# Mutating a nanobody against a GreA/GreB C-terminal domain

The target is a Bacillales protein containing a C-terminal domain of the kind found in the transcription elongation factors GreA and GreB.

Target sequence: MNHSLPLDTLRDQLRLQLVVLGEEKQAFLDAHAPKQESERKQIYQFITEYVQFVEKELKSSDERLPSTVFIGCEVTISYLDDATSDTFKIVYPHDADPEQNNISFLSPVGRQLLMSRIEDIISVETPAGAMRMRMLHIQ

Starting nanobody: QVQLQESGGGLVQPGGSLRLSCAASGFTFSSYDMRWYRQAPGEEREFVAFINKAGILTNYADSVKGRFTISRDNGKNTLYLQMNSLKPEDTAVYFCVAGKGRSPFSWGQGTQVTVSS

The site spans strands bearing Y79, D86, F88, I103 and M131, the helical residue V109, and loops that include D97 to N101 and P127. The nanobody meets it mostly through CDR2. Numbering is sequential along each chain, with no antibody scheme applied.

All structures and effects on binding here are a model's predictions, not measurements. Each mutant is built on and compared with the working design, the best one so far. Mutated residues always belong to the nanobody, and the residues they contact to the target.

## 1. K53S + I56F

In CDR2, K53 forms a salt bridge with D86, while I56 rests against Y79, F88, V109 and M131. The mutant is predicted to bind much more weakly, and the starting design stays. No reliable pose emerges. Serine cannot keep the salt bridge, but the larger ring at 56 could also be responsible.

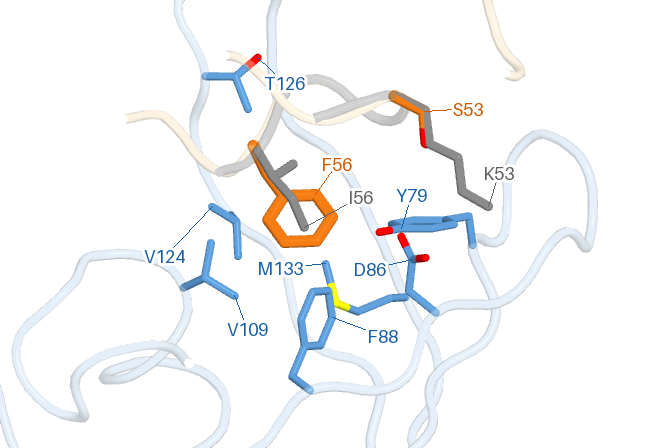
I56F and K53S overlaid on the earlier pose near target Y79, D86 and F88, with old side chains gray, new ones orange and target residues blue. The close-ups each come from a single predicted structure, whose polar contacts are dashed; the description keeps to bonds found in a majority of the models.

## 2. F50L + G55L

F50 lies against P98 and E99, and G55, also in CDR2, grazes T126. Predicted binding is far weaker, so neither mutation is kept. The model cannot place this mutant with confidence. Leucine may be a poor substitute for a flat ring at 50, or may crowd the loop at 55.

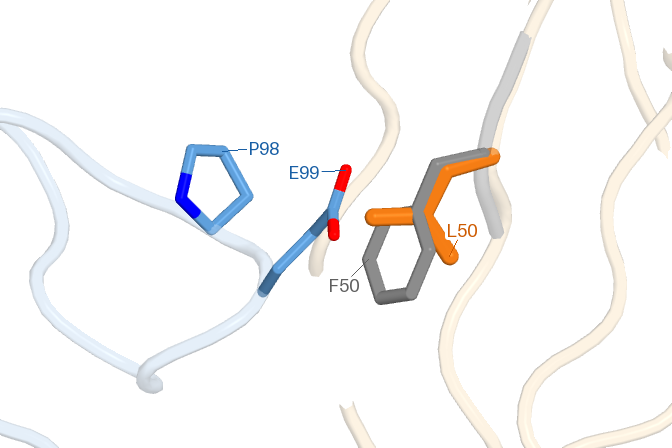
F50L overlaid on the earlier pose, beside target P98 and E99.

## 3. F50H + R102H

This pair alters the ring on P98 and E99, along with R102 in CDR3, which only brushes Q100. The mutant is predicted to bind more weakly and is dropped. Its pose is uncertain, though the smaller, more polar histidine plausibly covers a proline less well than phenylalanine does.

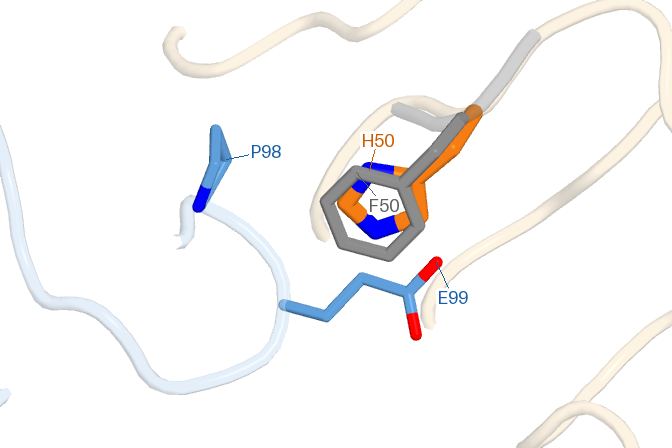
F50H with target P98 and E99.

## 4. R35K + R102L

R35 in CDR1 makes a salt bridge with E99, and R102 lightly touches Q100. The mutant is predicted to bind about as tightly as before, leaving the working design unchanged. K35 preserves the bridge, L102 skims E99, and the nanobody's L57 loses P98. Either positive side chain seems adequate at 35.

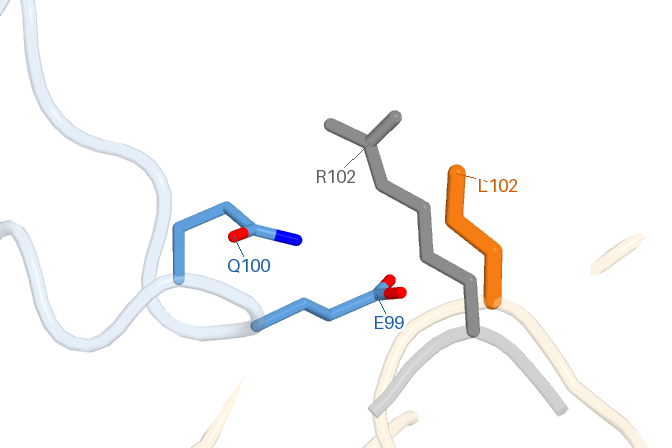
R102L near target E99 and Q100.

## 5. I56F + P104L

I56 sits on the hydrophobic patch of Y79, F88, V109 and M131, whereas P104 in CDR3 has no lasting target contact. The mutant is predicted to bind more tightly and becomes the working design.

F56 packs on Y79, F88, V109 and M133, and L104 stays clear of the target. The nanobody's F47 and N59 now engage E99, and K53 hydrogen-bonds to the S85 backbone. Meanwhile L57 leaves N101 and V109, and framework S71 leaves P127. The ring probably fills the patch better, although L104 could act indirectly. Since F56 is accommodated here, K53S becomes the likelier problem in mutant 1.

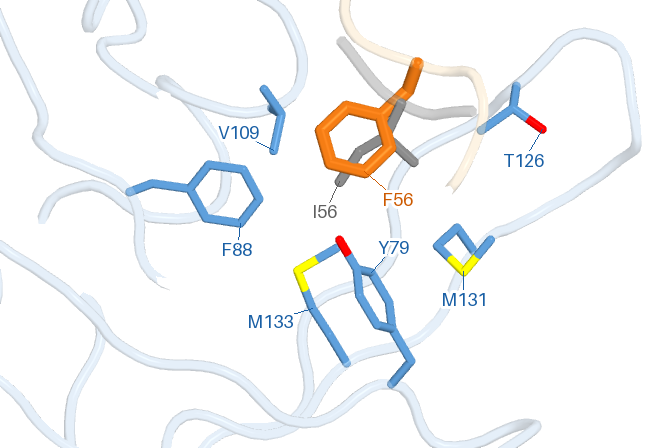
I56F among target Y79, F88, V109, M131 and M133.

## 6. A54I + R102Y

A54 in CDR2 touches Y79, and R102 now pairs with D97 and leans on Q100. Predicted binding is essentially unchanged, and the pair is not adopted. I54 adds M131, while Y102 hydrogen-bonds to D97 and packs on E99 and Q100. The extra packing may just offset the lost salt bridge.

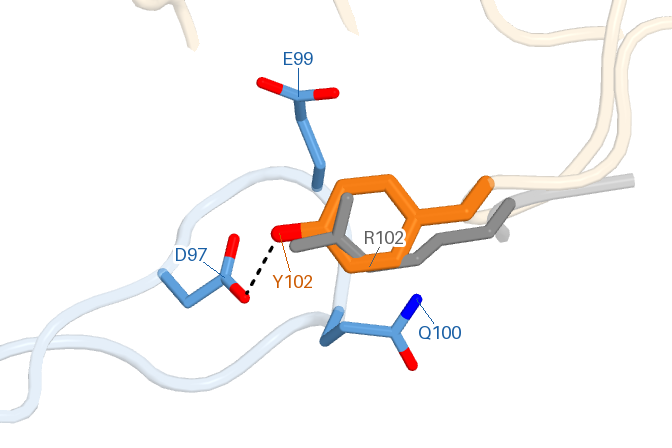
R102Y with target D97, E99 and Q100.

## 7. F50V + A54L

F50 covers P98 and E99, and A54 contacts Y79. The model predicts much weaker binding, so the working design stands. There is no trustworthy pose to inspect. Position 54 has just accepted a similarly sized isoleucine, which casts more suspicion on the short valine at 50.

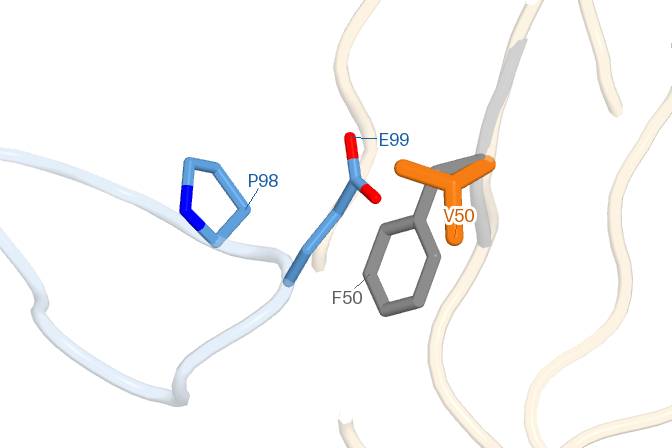
F50V overlaid on the earlier pose, next to target P98 and E99.

## 8. L57I + R102K

L57 in CDR2 nestles against F88 and I103, while R102 meets D97 and Q100. The mutant is predicted to bind far more weakly and is discarded. Both changes are conservative, yet no confident pose results. Position 102 has tolerated leucine and tyrosine, so isoleucine's branching near the backbone at 57 is a suspect, though lysine is not cleared.

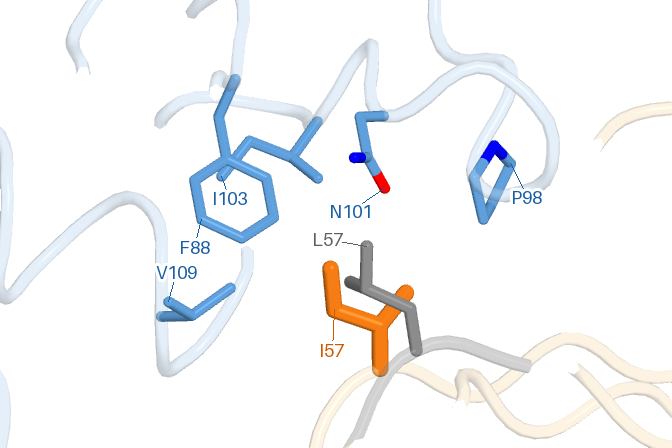
L57I near target F88, P98, I103 and V109.

## 9. A54K + T58Y

A54 touches only Y79, and T58 in CDR2 barely reaches P98. Tighter binding is predicted, and both mutations carry forward.

K54 lies along Y79 and M131 and forms salt bridges with D81 and D82. Y58 merely grazes P98 and P127, while F56 adds M131 and R102 packs on E99. Lysine suits this spot because its carbon chain can cover hydrophobic surface as its charged tip reaches the acidic loop. That is the likelier source of the gain, though tyrosine may contribute.

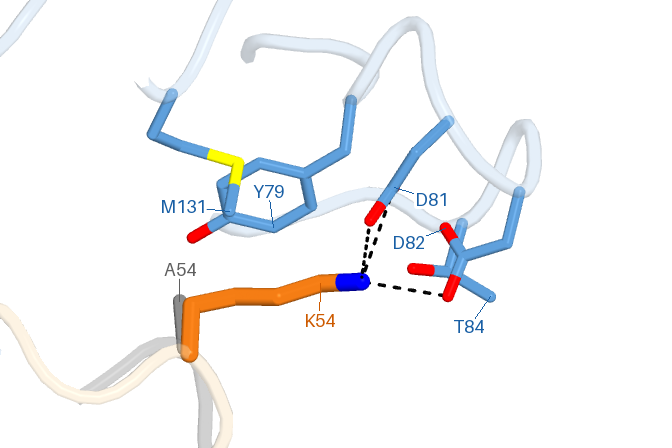
A54K with target Y79, D81, D82 and M131.

## 10. F50L + R102K

F50 rests on P98 and E99, and R102 bridges to D97 and E99 while packing on Q100. This mutant is predicted to bind much more weakly, and it goes no further. L50 keeps E99 but loses P98, and K102 retains only Q100. Both mutations loosen the hold on the same target loop, which probably explains the drop.

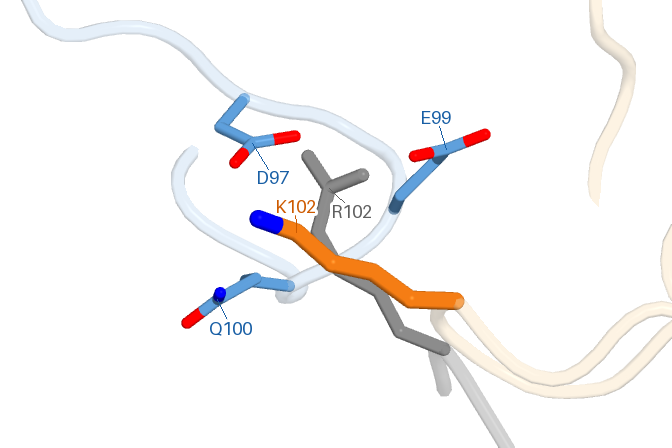
R102K beside target D97, E99 and Q100.

## 11. K53W + L57W

K53 bonds to the S85 backbone and pairs with D86, and L57 contacts F88 and I103. Predicted binding weakens sharply, so the working design is retained.

W53 packs on Y79, T84 and D86, hydrogen-bonding to the last. W57 spreads over the target's F88, P98, N101, N102 and I103. However, the nanobody's R35 and F50 lose E99, and its R102 loses the D97 bridge. The bulky rings appear to displace the nanobody from the acidic loop.

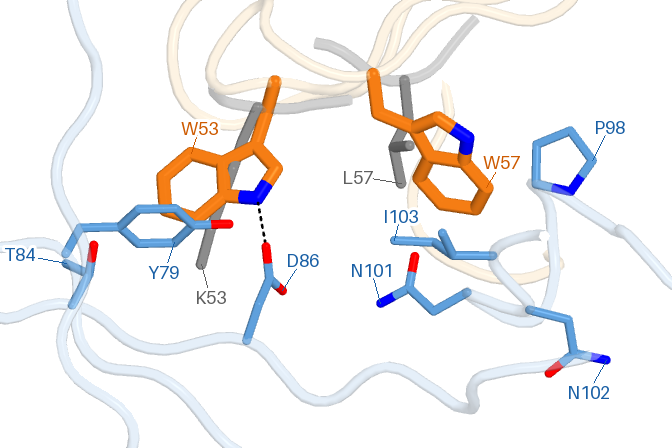
L57W and K53W with target Y79, D86, P98 and I103.

## 12. G55D + G101L

G55 just touches T126 and P127, and G101 in CDR3 skims E99 and Q100. The mutant is predicted to bind more tightly, making it the new working design. D55 packs on P127, L101 packs on Q100, and F56 now reaches V124. Replacing glycines may add surface and steady the loops, but the contributions cannot be separated.

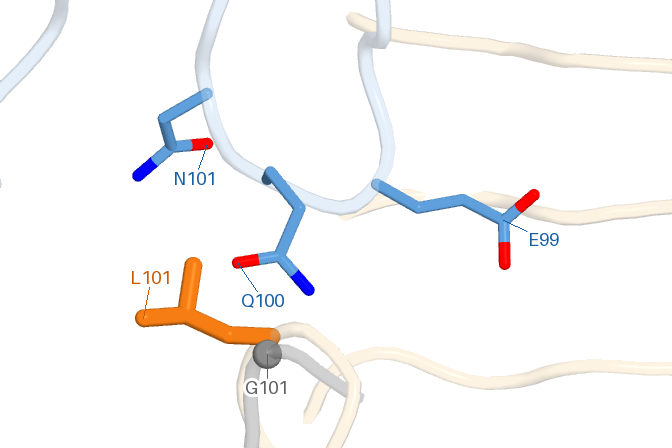
G101L near target E99, Q100 and N101.

## 13. F50W + K54R

F50 sits on P98 and E99, while K54 spans Y79, M131, D81 and D82. Much weaker binding is predicted, and the pair is set aside. W50 and R54 keep the same partners, though L101 slips off Q100. The contacts do little to explain so large a drop.

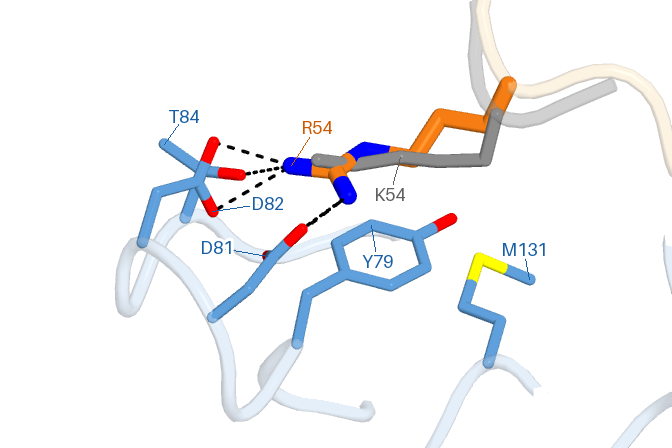
K54R with target Y79, D81, D82 and M131.

## 14. F50Y + K54L

The same positions change, F50 on P98 and E99 and K54 between Y79, M131 and the aspartates. The mutant is predicted to bind far more weakly and is not kept. Y50 holds its contacts, and L54 still packs on Y79 and M131, but the D81 and D82 bridges vanish. Losing the charge probably matters, and the hydroxyl at 50 may also fit poorly.

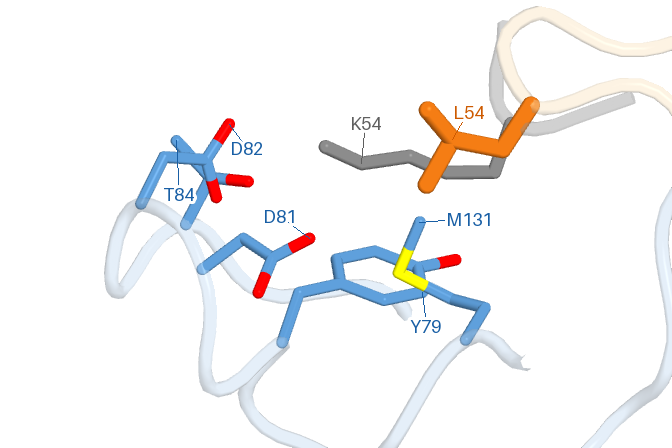
K54L with target Y79, D81, D82 and M131.

## 15. F50V + F56K

F50 covers P98 and E99, and F56 is surrounded by Y79, F88, V109, V124, M131 and M133. Predicted binding falls steeply, leaving the working design in place. The model finds no convincing pose. Burying a charge in the hydrophobic patch is probably costly, and valine also featured in mutant 7.

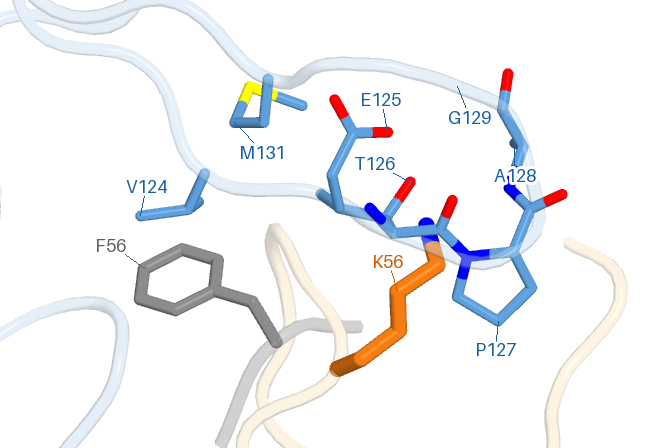
F56K overlaid on the earlier pose, near target V124, T126, P127 and M131.

## 16. D55Y + L57Y

D55 rests on P127, and L57 on F88 and I103. The mutant is predicted to bind much more weakly, so both originals remain.

Y55 moves to T126 and A128, while Y57 leaves F88 and contacts P98, I103, S107 and V109. The nanobody's R102 gains a backbone hydrogen bond with E99, but F47, F50 and N59 all lose that glutamate. As in mutant 11, added bulk in CDR2 seems to disturb the grip on E99.

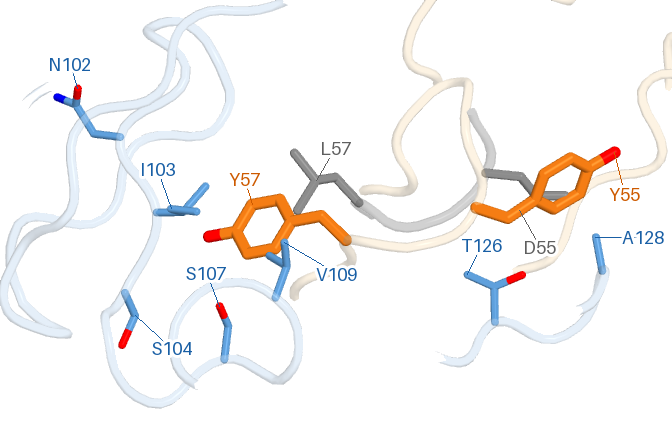
L57Y and D55Y with target I103, S107, V109, T126 and A128.

## 17. F50R + K53L

F50 lies on P98 and E99, and K53 pairs with D86. Far weaker binding is predicted, and the mutant is rejected. No dependable pose is available. Leucine cannot form the D86 bridge, and an arginine near E99 may not compensate for the missing ring.

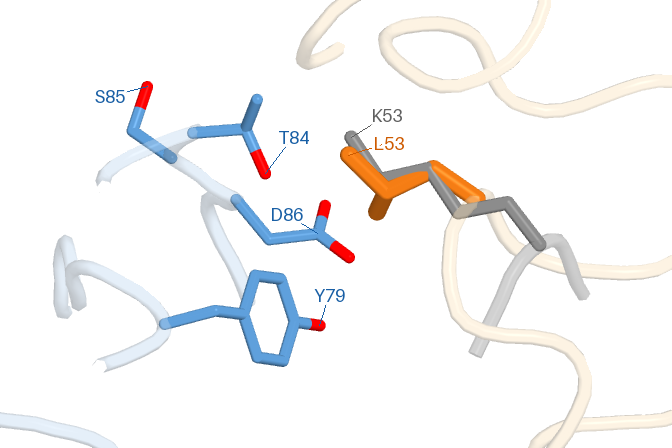
K53L near target Y79, T84, S85 and D86.

## 18. D55N + N59G

D55 packs on P127, and N59 in CDR2 hydrogen-bonds to E99. The mutant is predicted to bind more weakly and is not adopted. N55 keeps P127, but G59 only brushes P98, and L57 shifts from F88 to P98. The lost hydrogen bond is a plausible cause, though removing the charge at 55 may also count.

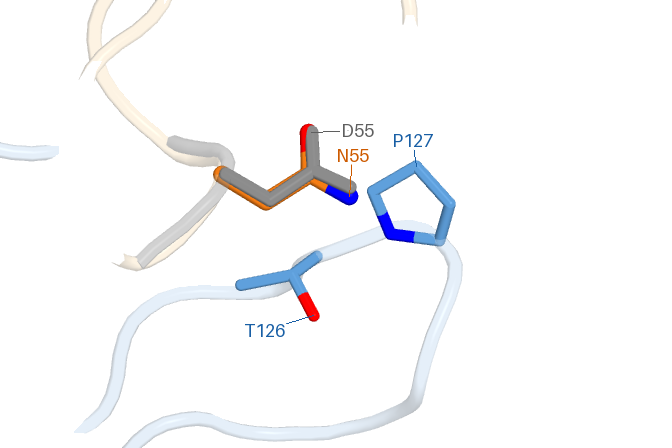
D55N beside target T126 and P127.

## The final design

The best design is mutant 12, which combines A54K + G55D + I56F + T58Y + G101L + P104L. It is predicted to bind much more tightly than the starting nanobody, with a confidently modelled interface.

Final sequence: QVQLQESGGGLVQPGGSLRLSCAASGFTFSSYDMRWYRQAPGEEREFVAFINKKDFLYNYADSVKGRFTISRDNGKNTLYLQMNSLKPEDTAVYFCVAGKLRSLFSWGQGTQVTVSS

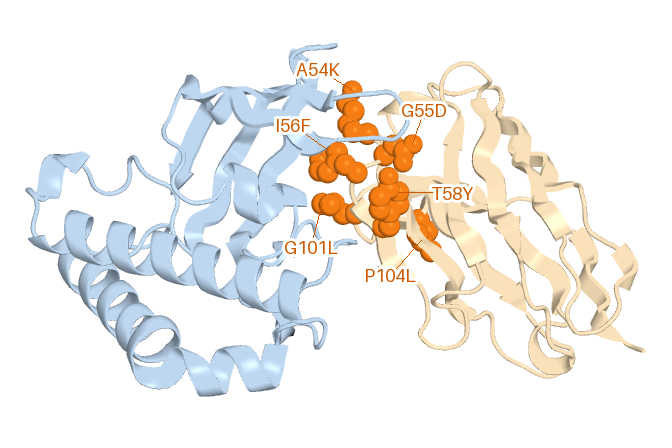
The whole final complex, with the target pale blue, the nanobody pale orange and side chains that differ from the start as orange spheres.

## What this target wants

The predictions favor a hydrophobic center flanked by positive charges, although paired mutations leave each position's role an inference. At the center, the nanobody's F56 fills the patch around target Y79, F88, V109, V124, M131 and M133, with L57 beside it on F88 and I103. Lysines at 53 and 54 meet the target's D86 and its D81 and D82, respectively.

The target loop from D97 to Q100 is the other anchor. Its E99 is held by the nanobody's F47, F50, N59 and a positive residue at 35. R102 pairs with D97, though tyrosine appears tolerable there. The favored design also places L101 on Q100 and the compact D55 on P127, while Y58 and L104 have no clear direct role.

The predictions argue against replacing F50, K53 or L57, since every mutant that does so is expected to bind more weakly, even with similar side chains. They also disfavor a charge at 56, lysine at 102, and bulky CDR2 additions that gain contacts at the expense of the target's E99.